# Tuning a minibinder against a YbaB/EbfC family protein

The binder covers a surface of its target, a YbaB/EbfC DNA-binding family protein, where a helix rich in charged side chains lies beside the C-terminal strand. The strand offers backbone hydrogen bonds, and nonpolar side chains sit among the charges.

Target sequence: MDLNAAQQAFEANYQQDPRDGLTVTASTGDGELRVEVRHLDADGETRGFTVVAQPTEGEDKSAEDVGRDVAEVVERELAYGQLPARGEDGEYRRIVV

Starting binder, 68 residues: GKSITFTHRGNLIRIEVHPYRNRRGRERLYANAYTFRPDGTYSYVTYYYDYPLTEEEVLERVRREVLQ

Predicted starting complex, target first:
Amino acid sequence: MDLNAAQQAFEANYQQDPRDGLTVTASTGDGELRVEVRHLDADGETRGFTVVAQPTEGEDKSAEDVGRDVAEVVERELAYGQLPARGEDGEYRRIVV
Amino acid sequence: GKSITFTHRGNLIRIEVHPYRNRRGRERLYANAYTFRPDGTYSYVTYYYDYPLTEEEVLERVRREVLQ
């Protein structure tokens, strides 16, 4: 799968949440599309989650399908309103698509 | 929804499977895999499956992910 095309599809499908302090950043690397959702609150605390998609052999998903599915999950998780703090391991909550 | 609980590398693992509806209105499954550590903290990873799987198939896939 062409991960750059999946990133472009994500960017085309994701409707930017207007929340102050919210940053949504898509990137590719290490065999995955990664979308980092981060919210810097008024106290200077950053909260959020990371959505990842890894192409798997034998699944019949196009780059456009992957990008669209990731955008849906980001929007769904933002609508839930939970933005957890970084864990003690330094990692944000991980969501796999 | 189905769930399983087991110990792995000193942590208690709980996997819970839940339904959701995708944007086409089809019922699909997601799973949360919780890791409960001895110090009382926890974290979790969520897995979305936007194609038809049974709860048993989701549990087994997520269990394999946790055990790798």

In the starting design, the binder's fourth strand, including Y44 to Y48, pairs with target residues R93 to V96. Its second strand and nearby loops meet the target helix. All structures and binding effects described here are computed predictions, not laboratory measurements.

Each candidate is made from the working design, the best so far, and compared with it. Residues belong to the binder unless assigned to the target.

1. The loop mutation R23W leaves predicted binding about the same. Tryptophan keeps arginine's packing and backbone hydrogen bond with target E72, and also touches target R68 and hydrogen-bonds to target D69. Neighbouring R24 gains a salt bridge to target D65. These additions bring no clear benefit, and the working design is unchanged.

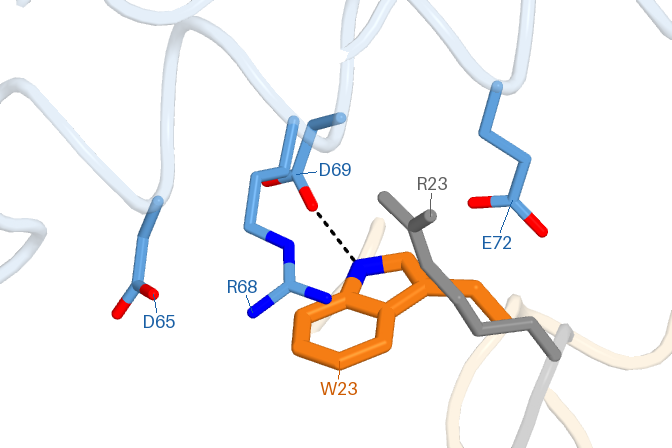
R23W near target D65, R68, D69 and E72, with the old side chain gray, the new one orange and target residues blue. Only one of the repeated predictions is pictured each time, with dashes for its possible hydrogen bonds; only those that persist from model to model count as bonds in the text.

2. With D39K in a loop and T46E in the fourth strand, predicted binding is much weaker. D39 lies near the like charge of target E88, while T46 hydrogen-bonds to target R93, rests against target I95 and pairs with the backbone of target R94 and V96. The candidate cannot be placed reliably. Glutamate may disturb the strand pairing, but the two mutations' effects cannot be separated.

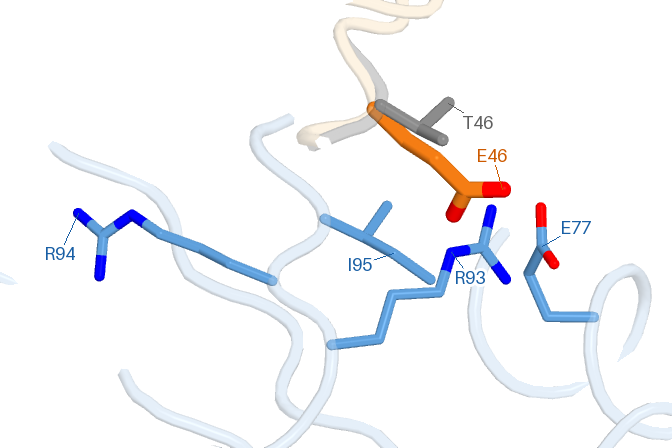
T46E, overlaid on the working design's pose, with target E77, R93, R94 and I95.

3. T46S weakens predicted binding and leaves the binder's position uncertain. Serine retains a hydroxyl but lacks threonine's methyl group. That branch probably helps by packing against target I95 and favoring an extended strand.

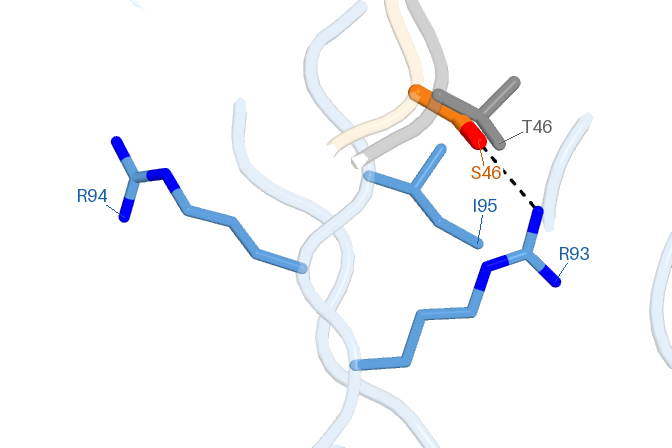
T46S beside target R93, R94 and I95.

4. When the second strand carries Y20L, the modelled interface deteriorates. Tyrosine lies against target R76, whereas the leucine candidate has no dependable pose. A flat aromatic ring plausibly suits the arginine better than a smaller, branched side chain.

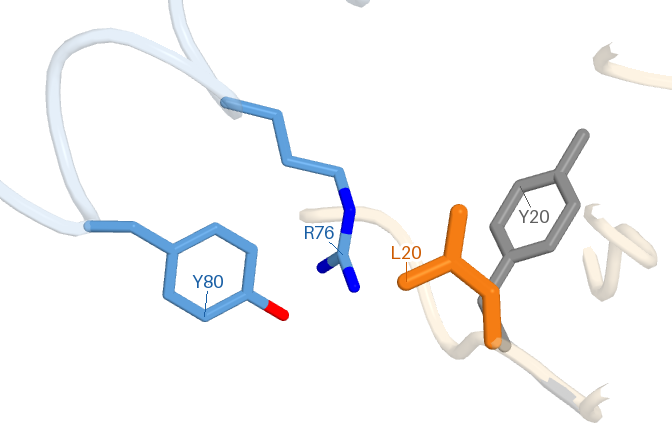
Y20L with target R76 and Y80.

5. Combining Y44F in the fourth strand with D50A in the following loop makes little difference to predicted binding. Phenylalanine still packs against target R93 but loses the hydrogen bond to it. Alanine removes a negative charge near target D69 and E72 and touches the former. Elsewhere, Y48 gains a hydrogen bond to target R76 as R21 loses its own. The mutations may each be neutral or may offset one another; neither is kept.

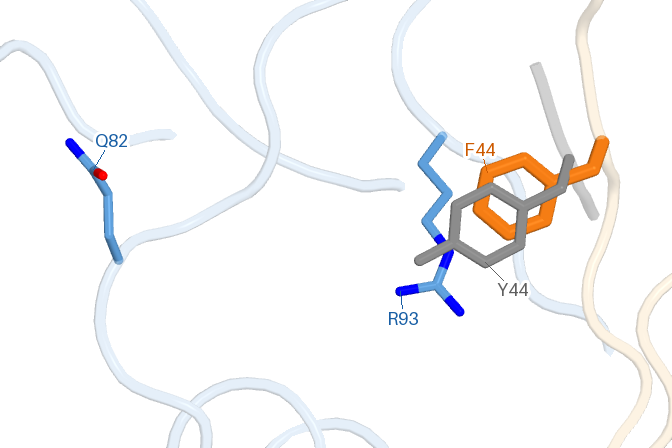
Y44F beside target Q82 and R93.

6. Y48R, in the fourth strand, makes predicted binding much weaker. Tyrosine spans the target's helix and strand, packing against target V73, R76 and I95 and hydrogen-bonding to target E77 and the backbone of target V96. Arginine yields no trustworthy pose, perhaps because it removes the ring and brings positive charge close to target R76.

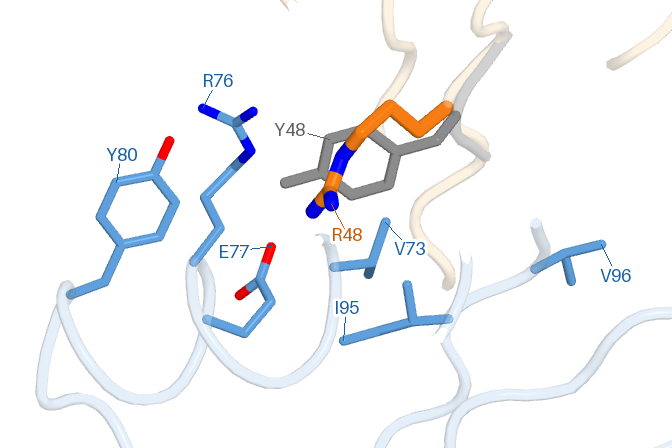
Y48R, overlaid on the working design's pose, with target V73, R76, E77 and I95.

7. After R21I in the second strand, predicted binding holds steady. The hydrogen bond to target R76 comes from the binder's backbone and survives, which probably explains the tolerance. R23 gains a salt bridge to target D69, but the mutation is not carried forward.

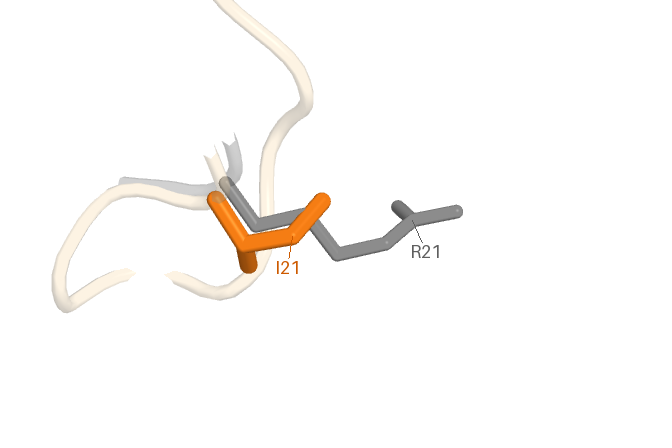
A close view of R21I.

8. With Y44E, the modelled interface deteriorates sharply. Glutamate might be expected to attract target R93, yet the binder finds no reliable placement. Since phenylalanine is tolerated here in candidate 5, the ring's packing against that arginine seems more valuable than an opposite charge.

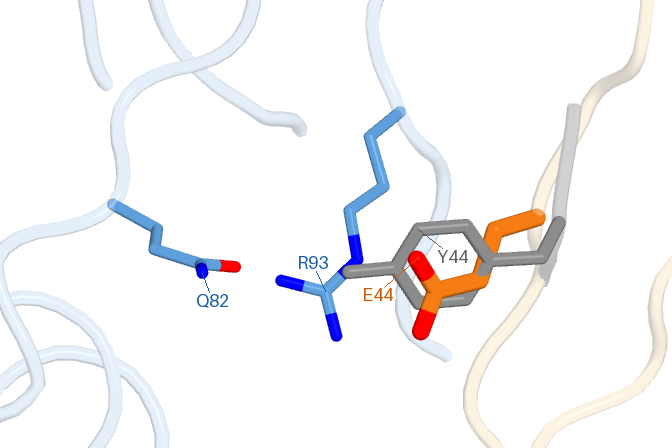
Y44E, overlaid on the working design's pose, with target Q82 and R93.

9. Y48L gives weaker predicted binding, and its contacts are too uncertain to read. Leucine is hydrophobic, but it cannot replace tyrosine's hydrogen bond to target E77 and probably fills less of the space among target V73, R76 and I95.

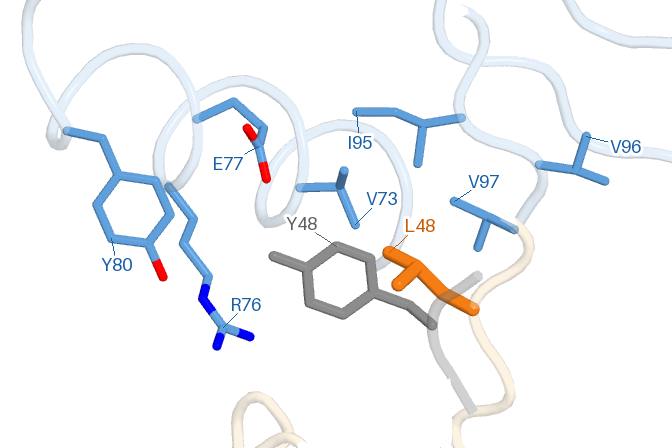
Y48L among target V73, R76, E77 and I95.

10. For Y48F, predicted binding is much weaker, with no settled pose. Only the hydroxyl is removed, which suggests that its hydrogen bond to target E77 matters and that a ring alone is insufficient. The contacts do not explain why phenylalanine fares worse than leucine.

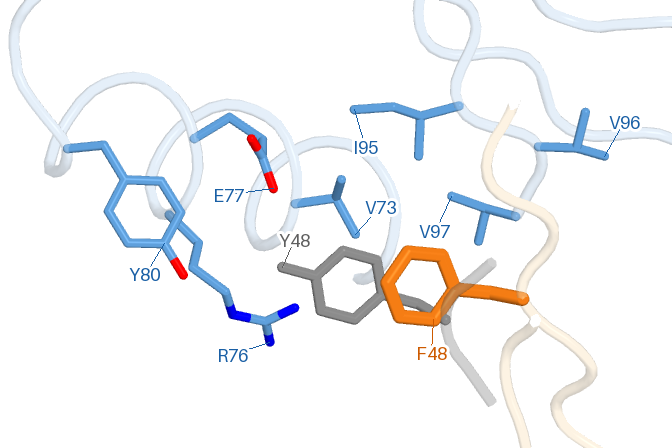
Y48F among target V73, R76, E77 and I95.

11. R23A has no appreciable effect on predicted binding. Alanine preserves the packing and backbone hydrogen bond with target E72, while R24 gains a salt bridge to target D69. As with tryptophan, the identity of the side chain appears to matter little, and R23 stays.

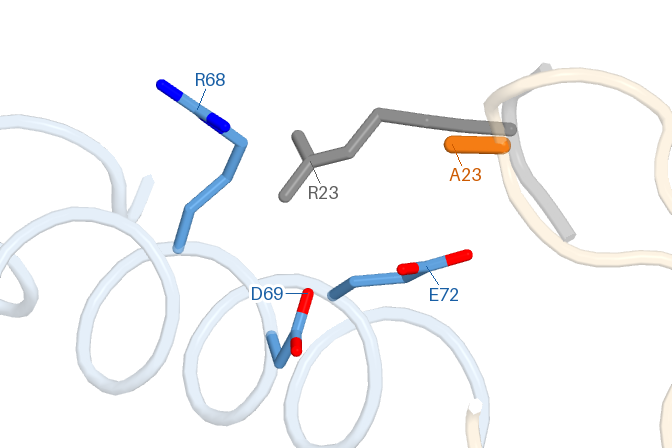
R23A near target R68, D69 and E72.

12. Together, N22Q in the second strand and Y44P in the fourth weaken predicted binding, leaving the arrangement of the complex unclear. N22 only grazes target E72 and R76, whereas Y44 packs against and hydrogen-bonds to target R93. Proline removes the ring and suits strands poorly, so it is the likelier cause, though neither mutation is tested alone.

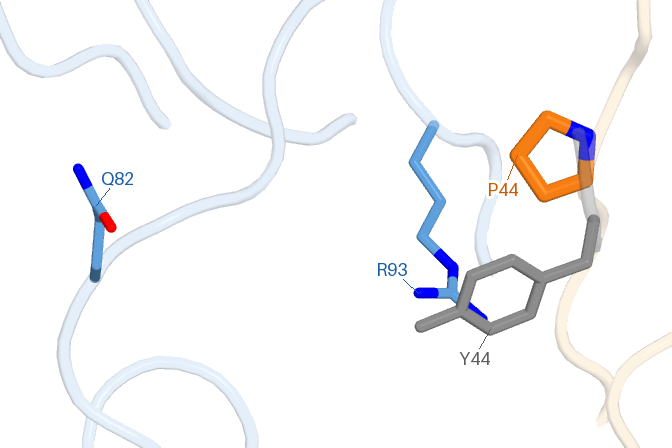
Y44P beside target Q82 and R93.

13. The candidate carrying R23H and T46W shows much weaker predicted binding and cannot be positioned with confidence. Position 23 keeps its contact with target E72 through other substitutions, so suspicion falls on tryptophan, which may be too bulky for threonine's place beside target I95. The pair does not prove this, and the starting sequence remains the working design.

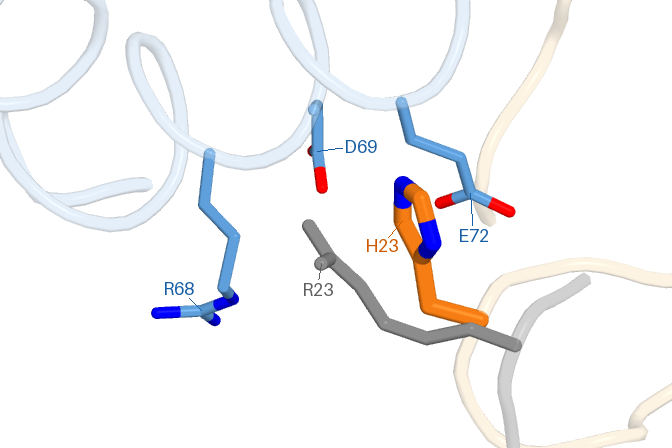
R23H, overlaid on the working design's pose, with target R68, D69 and E72.

14. D50F improves the modelled interface. Aspartate sits near the like charges of target D69 and E72; phenylalanine packs against both and reaches target V73 and V97. The gain comes although R21 loses its hydrogen bond to target R76 and R23 its contacts with target E72. Because the candidate containing D50A shows no gain, the added packing probably matters beyond charge removal. D50F enters the working design.

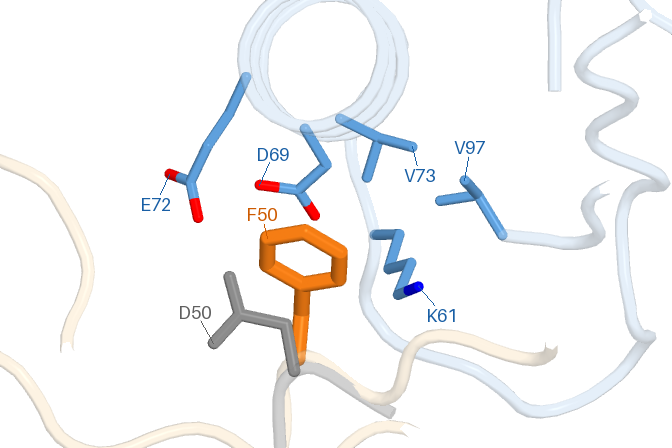
D50F with target K61, D69, E72, V73 and V97.

15. The adjacent loop mutations F50W and Y51I make predicted binding weaker. Tryptophan touches target K61 and D69 but gives up target E72, V73 and V97. Isoleucine loses tyrosine's hydrogen bond to target E59 and its packing against target K61. Either change could be responsible, and renewed contact between R23 and the target helix does not compensate. The working design retains F50 and Y51.

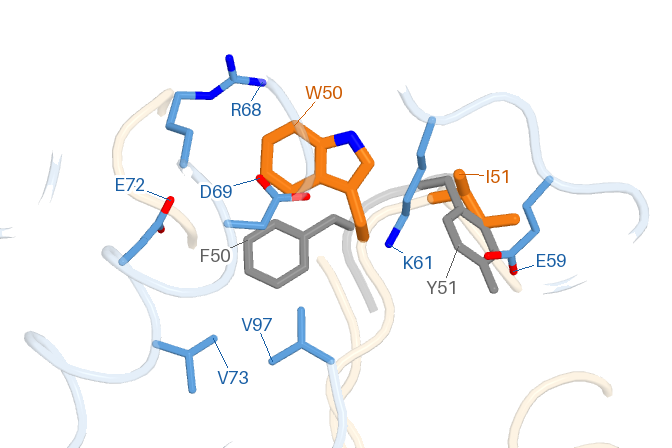
F50W and Y51I with target E59, K61, D69, E72, V73 and V97.

16. With Y20W, predicted binding is much stronger. The larger ring keeps the contact with target R76 and extends to target E72. R23 also regains its packing and backbone hydrogen bond with target E72 and touches target E75. Taken with the leucine result, this suggests that a broad aromatic face suits this part of the helix. Y20W is carried forward.

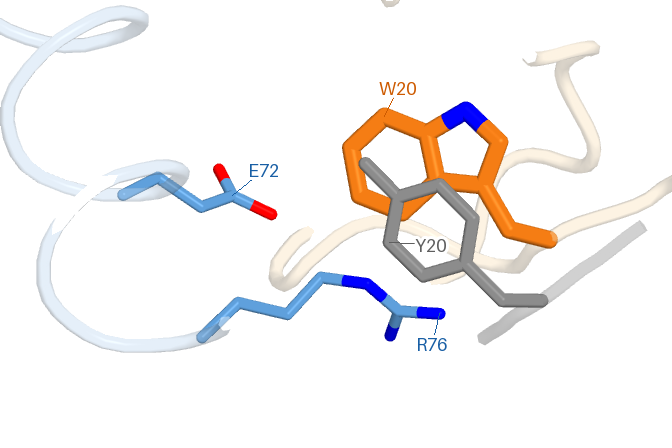
Y20W beside target E72 and R76.

17. When R21V and Y51S are introduced, the modelled interface improves, and both join the working design. Position 21 has no persistent target contact before or after. Serine merely brushes target E59, giving up tyrosine's hydrogen bond to it and packing against target E59 and K61. The contacts do not explain the gain. Valine may favor the second strand's conformation, but neither mutation can be credited separately.

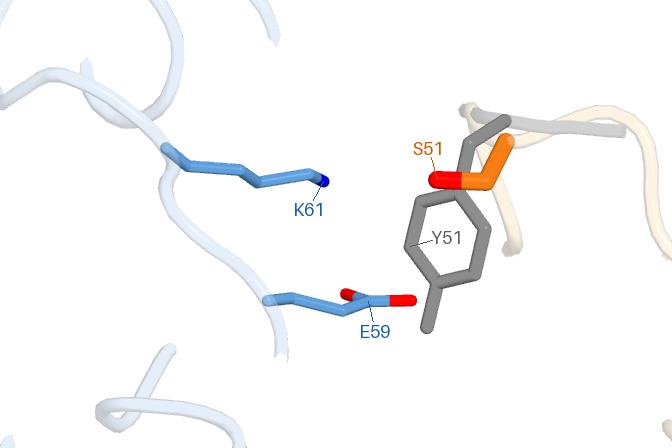
Y51S near target E59 and K61.

The best design overall carries Y20W, R21V, D50F and Y51S. Its predicted binding is much stronger than that of the starting design, and its interface is modelled with confidence.

Final sequence: GKSITFTHRGNLIRIEVHPWVNRRGRERLYANAYTFRPDGTYSYVTYYYFSPLTEEEVLERVRREVLQ

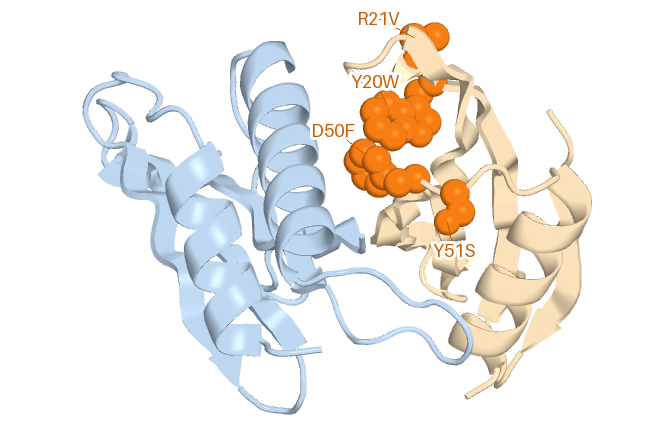
The final complex, with the target pale blue, the binder pale orange and side chains that differ from the start as orange spheres.

Against this target, the predictions favor a paired strand supported by aromatic side chains. On the binder's fourth strand, position 46 prefers threonine, small and branched, beside target R93 and I95. Position 48 prefers tyrosine, whose ring packs between helix and strand while its hydroxyl reaches target E77. Position 44 appears to need a ring against target R93, with the hydroxyl optional.

Along the target helix, the predictions favor tryptophan at binder position 20, against target E72 and R76, and phenylalanine at position 50, covering target D69, E72 and V73 along with the target's terminal V97. Binder positions 21 and 23 are permissive, and position 51 need not be aromatic. The choices to avoid are aspartate at 50, leucine at 20, serine at 46, charged replacements at 44 or 48, and loss of the hydroxyl at 48. On the less certain evidence of paired mutations, the predictions also disfavor proline at 44, glutamate or tryptophan at 46, and tryptophan at 50.